Side-chain recognition at the surface of an NTF2 family protein

The target is a nuclear transport factor 2 (NTF2) family protein from Gammaproteobacteria, possibly one domain of a longer chain. Its site combines helices, strands and loops, and the binder is a 91-residue miniprotein. Every structure and binding outcome described here is a computational prediction, not a measurement.

Target sequence: MKSGMFEPTKEQQQEIYDWFAKYDELTKAFKFEAMADRGLFPMYVITDDSTGNGVTRTWSRNDFITSMKSAMENTPEDIEYNMTRTPYMINANVAIVLTEWRPQKDSDEGALKYADVLLKENGDWRFQTMIQGGWGDFL

Starting binder: VLATYQFTEDFEVSILDLERFWEDGKLKVNVRYRFRFRGKTYDEEAQINNVKDLPEEKFLRLVAVILAVKIWQSGKGPPPGPYGYNPRRIN

Predicted complex (target, then binder):
């Protein structure tokens, strides 16, 4: 075994990219129940608040759907998703995926990042944890 | 008021005035804006240093989204959703 660290194949990484592409199709179509089917519940939320404290919460399936409906309340149908995703696979069945979002493709003005923990369950990837700063005052 | 964008039921941003200018090959914007969040109203100014040259309607929306990120980062506004901020123009 070379270094002893897991090194994902191109195919293993592509599996995660393809999974997100399908999830993004559900999101663009406002299919909140189908989005929730891609999650494990209780889902963990890791964030911080305006006082600088770390905050954790669990979401039920209904909490997730309610939160996604609220977050997408005014989303136009023609929105451009300027997303870059970087999977960091712990092994074949556990991954952390960093997402970078930009209001415009070639500029960091207003750019932000968040992360998700994915686990395989019966061969299917599912969200287990969502990590985004600044939610602690709003949970 | 040039444009008002509603982000959530209790968060909106109004662009009061803006000035575009080119510096070193980058389009920059000086903007005066007002935002209301959870009943509090603020008037502020900012410079945005690298924006895409777009038709006015798309440009104003882009500016509003960038301002929403800055407002959140300053602790005065709500966090974005998983796909950023996606406001609707209301005027």

At the outset, the binder's first helix lies against target W101, P103, G110 and L112. One binder loop follows target Q104 to E109, while a proline-rich loop reaches from target F138 to D24, T27 and Y81. Each variant is built on, and compared with, the incumbent, the best design so far.

1. G84E+P87F, in the proline-rich loop, leaves predicted affinity essentially unchanged. Glycine grazes target W101, whereas glutamate finds no lasting partner. Phenylalanine packs against target P76, which proline only brushes, but the pose shifts and contacts with target L112 and Y114 are lost, perhaps offsetting the gain.

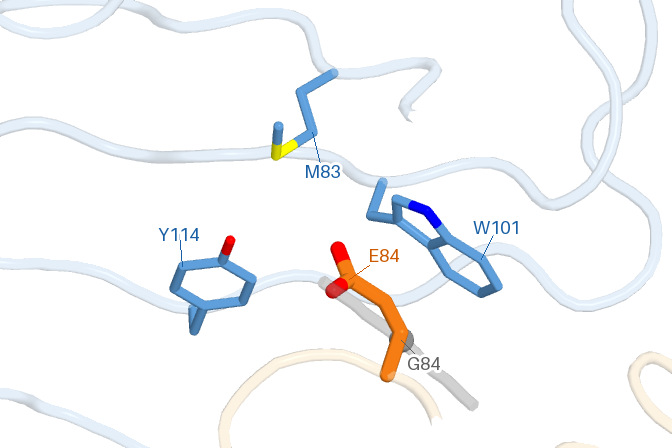
G84E beside target M83, W101 and Y114, with the old side chain gray, the new one orange and target residues blue. In every panel, a dashed line is a polar contact in that particular model; some don't hold up in repeat predictions, and the text doesn't count them.

2. R38K+V65T, in a loop and the first helix, has a neutral predicted effect. Lysine largely gives up arginine's packing on target F138. Threonine, shaped like valine, still rests on target W101 and P103, so this patch appears to tolerate a hydroxyl.

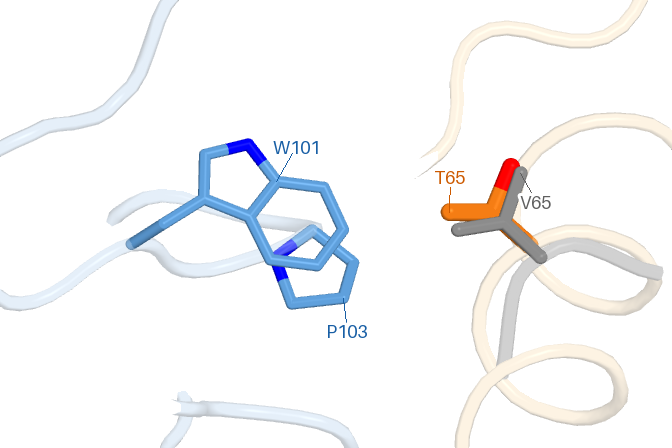
V65T with target W101 and P103.

3. The loop replacement N49K is not expected to alter affinity appreciably. Both residues bond to target E109 through their own backbone, which probably explains the indifference to the side chain. Lysine forms no salt bridge with that glutamate.

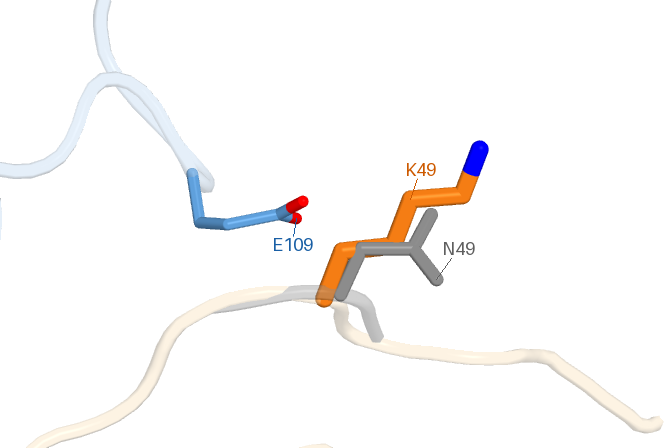
N49K with target E109.

4. With V65A+Y85F, in the first helix and proline-rich loop, predicted affinity holds steady. Alanine loses valine's packing on target W101 and scarcely reaches P103, while either ring at binder position 85 only skims W101. Neither the valine's bulk nor the tyrosine's hydroxyl seems essential.

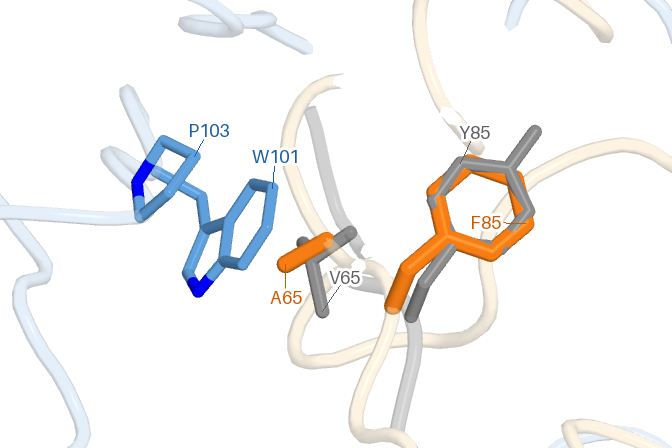
V65A+Y85F with target W101 and P103.

5. F37Q+I66M, in the third strand and first helix, also makes little predicted difference. Glutamine mostly relinquishes the aromatic contact with target F138, while flexible methionine takes over isoleucine's packing on target P103 and E109. The starting design remains the incumbent.

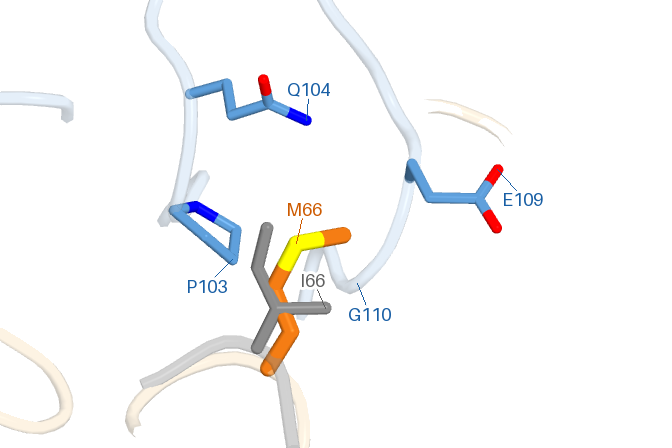
I66M with target P103, Q104, E109 and G110.

6. V69L+P82I, in the first helix and proline-rich loop, is expected to reduce affinity. Leucine extends valine's contact with target G110 to W101 and P103, but binder V65 loses W101. Isoleucine keeps proline's packing on target M68 without its backbone hydrogen bond to Y114. Crowding in the helix or a loosened loop could be responsible.

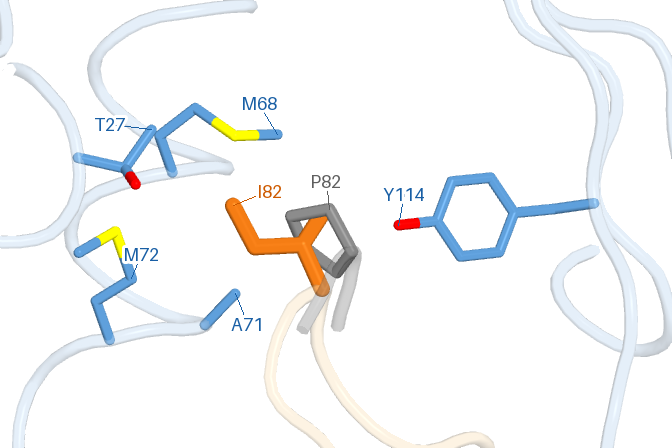
P82I with target T27, M68, A71, M72 and Y114.

7. For W72F+Q73R, both in the first helix, the predicted effect is positive. Tryptophan lies on target L112 and G134; the smaller phenylalanine settles against G134, W135 and F138, plausibly a better fit to this aromatic corner. Arginine hydrogen-bonds to the backbone of target A111, which glutamine hardly reaches. The pair is carried forward, with the credit unassigned by this comparison.

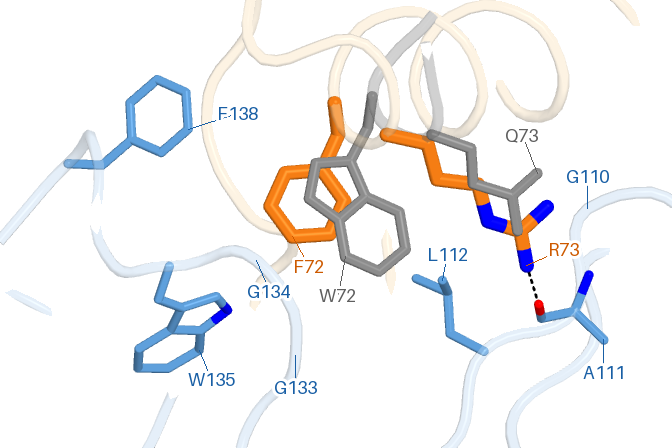
W72F+Q73R with target G110, A111, L112, G133, G134, W135 and F138.

8. Predicted affinity decreases with P80M+R88E, both in the proline-rich loop. Methionine lets go of most of proline's contact with target L112, and position 88 moves from target N74 to Y81. The pose shifts, parting binder F72 from target F138 and binder P82 from target M68. Lost rigidity may contribute, as may a new negative charge near the target's acidic residues.

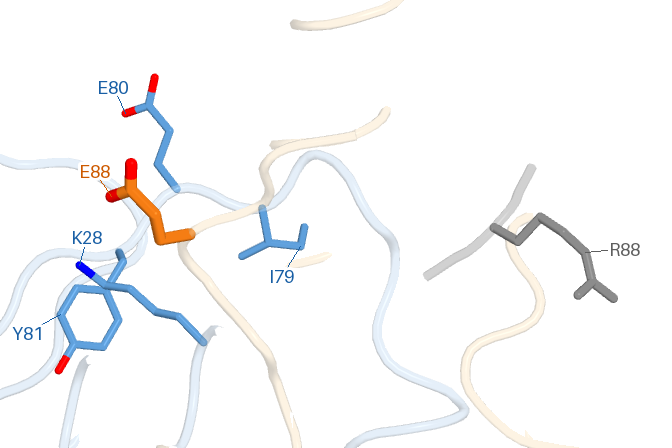
R88E with target K28, I79, E80 and Y81, the old binder laid onto the new pose.

9. K52Y+G75W, in two loops, has a negative predicted effect. Tyrosine keeps lysine's backbone bond to target Q104, adds packing there and bonds to the backbone of target K105. Glycine lies loosely by target D137 and F138, whereas tryptophan only grazes target S50. The pose moves and packing on target W135 and F138 is reduced, suggesting that the large ring is hard to accommodate.

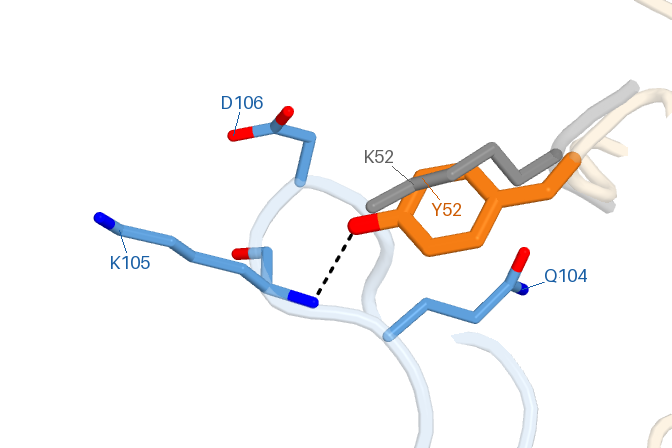
K52Y with target Q104, K105 and D106.

10. F72I, in the first helix, is expected to reduce affinity. Phenylalanine covers target G134, W135 and F138, but isoleucine makes no stable contact. Hydrophobicity alone seems insufficient: the position apparently needs the reach and flat face of a ring.

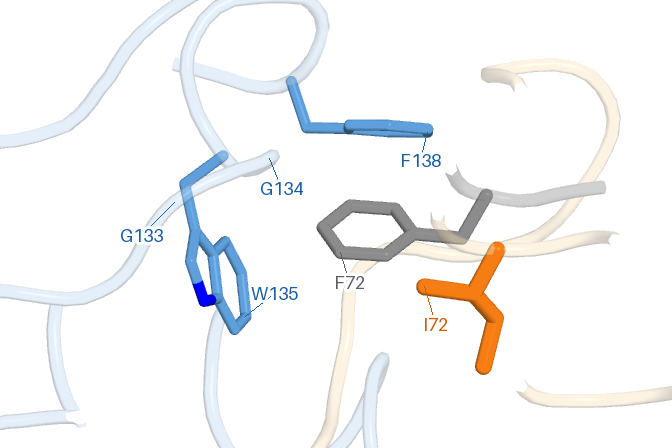
F72I with target G133, G134, W135 and F138.

11. Reverting the neighboring helix position with R73Q leaves predicted affinity about level. The bond to the backbone of target A111 disappears, and glutamine merely brushes target L112. That bond therefore seems dispensable, pointing to W72F as the main source of the gain in variant 7. The incumbent keeps R73.

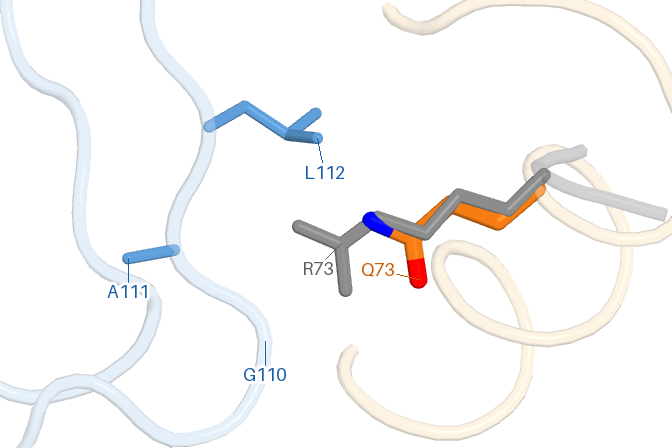
R73Q with target G110, A111 and L112.

12. The predicted effect of F37Y+V51L, in the third strand and a loop, is neutral. Tyrosine packs on target F138 as phenylalanine does, and leucine, like valine, stays at the fringe of target Q104. Both replacements conserve the existing chemistry.

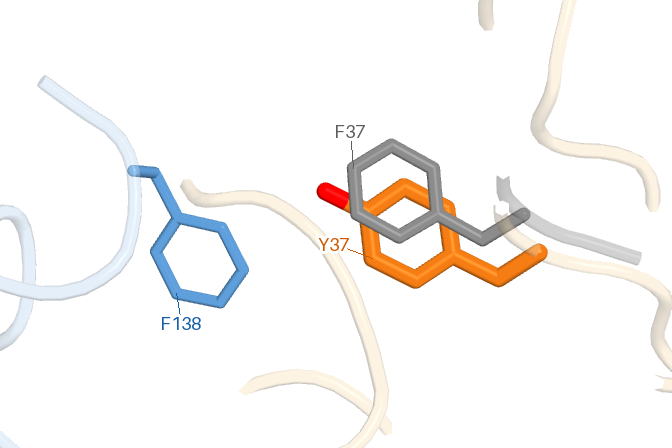
F37Y with target F138.

13. V69S, in the first helix, is expected to preserve affinity. Valine packs on target W101, G110 and L112; serine touches only G110 but hydrogen-bonds to its backbone. Binder F72 and R73 now pack on target L112, which may help compensate.

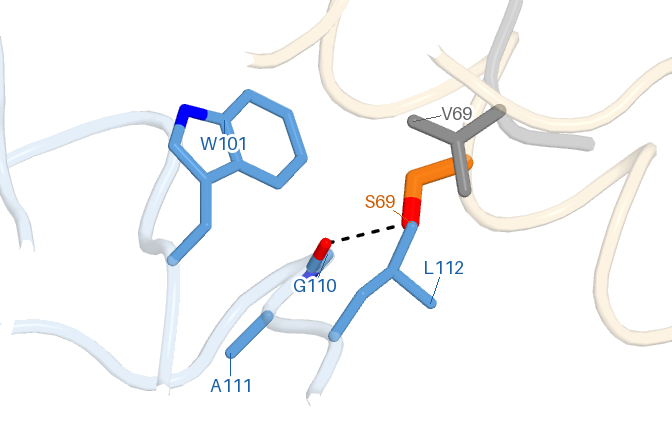
V69S with target W101, G110, A111 and L112.

14. Predicted affinity increases with N50D+L62Q, in a loop and the first helix. Position 50 exchanges backbone bonds to target Q104 and S107 for bonds to S107 and E109. Glutamine retains leucine's contact with target Q104 but leaves P103. Binder K52 now packs on target D106 and S107 and bonds to the D106 backbone. Charge hardly favors aspartate beside this acidic loop, so better alignment of the two loops is a likelier explanation. Both replacements enter the incumbent, their separate contributions unknown.

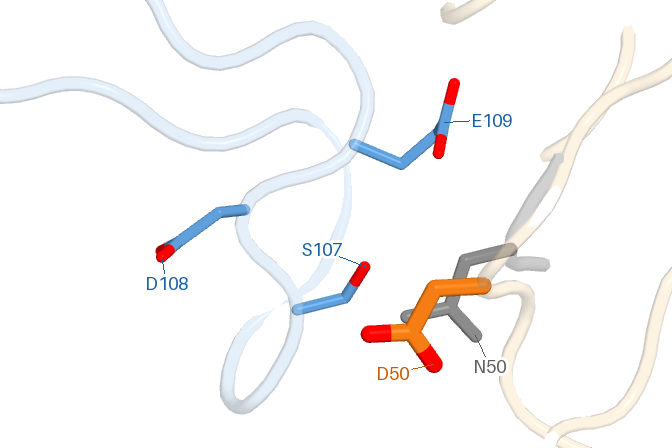
N50D with target S107, D108 and E109.

15. D50T+R73K, in that loop and the first helix, is expected to reduce affinity sharply. Threonine bonds through its backbone to target Q104 instead of S107 and E109, and binder K52 loses its hold on target D106 and S107. Lysine lacks arginine's bond to target A111. Since glutamine is tolerated at position 73, the disrupted loop pairing is the stronger suspect, although neither replacement is tested alone.

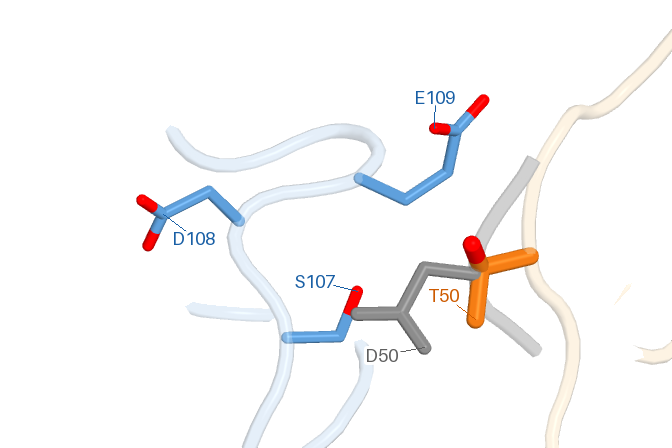
D50T with target S107, D108 and E109.

16. With Y85L, in the proline-rich loop, predicted affinity decreases. Both side chains pack on target W101, so the local contacts do not explain the result. Elsewhere, binder D50 loses its bond to target E109 and binder P82 leaves target M72. Given the earlier tolerance of phenylalanine, a ring may help support this loop.

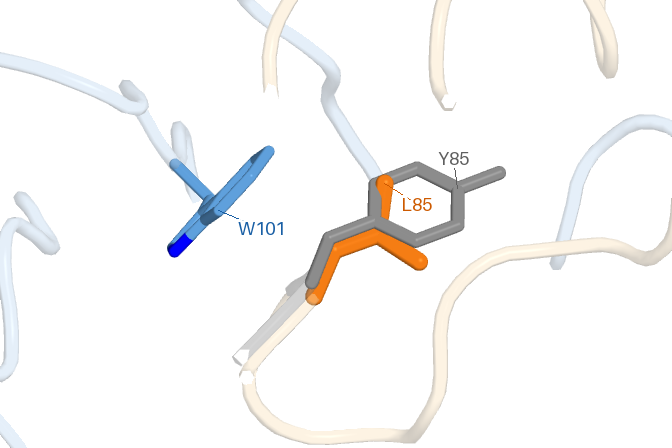
Y85L with target W101.

17. Y83F, in the same loop, is expected to enhance affinity. In the incumbent, tyrosine packs on target T27, I79 and Y81 and hydrogen-bonds to Y81. Phenylalanine gives up that bond but also packs on target D24, K28 and M83, keeping the backbone bond to W101. Removing the hydroxyl probably lets the ring seat more fully and avoids the cost of burying a polar group. Binder R61 and N86 also gain contacts with target E80, and the replacement is retained.

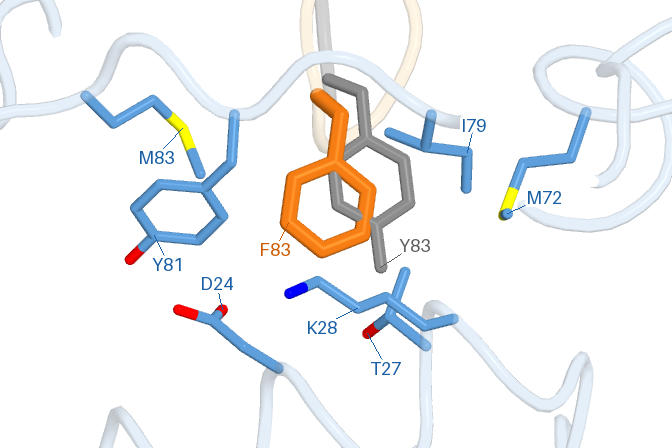
Y83F with target D24, T27, K28, M72, I79, Y81 and M83.

The best design overall is variant 17, carrying N50D+L62Q+W72F+Q73R+Y83F. Its interface is modelled with confidence, and its predicted binding is far better than that of the starting design.

Final binder: VLATYQFTEDFEVSILDLERFWEDGKLKVNVRYRFRFRGKTYDEEAQINDVKDLPEEKFLRQVAVILAVKIFRSGKGPPPGPFGYNPRRIN

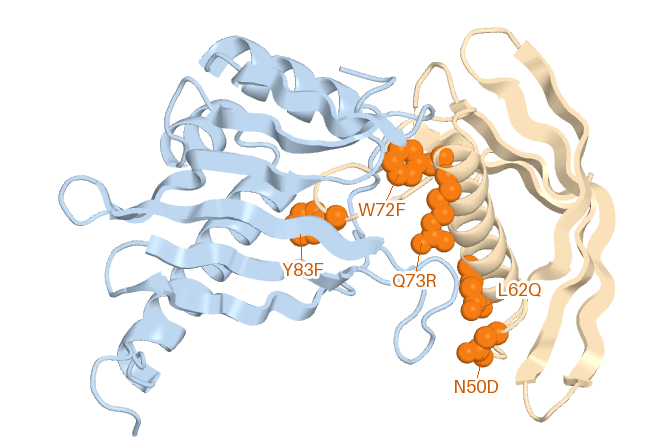
The final complex, with the target pale blue, the binder pale orange and side chains that differ from the start as orange spheres.

The predictions favor phenylalanine at binder position 83, in the pocket lined by target T27, I79, Y81 and M83, and at position 72, over target G134. They also favor an aromatic residue at 85, beside target W101, and the D50 and Q62 combination, with D50 and K52 gripping the target loop from D106 to E109. Binder positions 37, 49, 65 and 73 appear permissive, and 69 accepts valine or serine. The models argue against aliphatic replacements at 72 and 85. Less certainly, because these changes come in pairs, they discourage threonine at 50, a bulky residue at 75 and removal of the prolines at 80 and 82.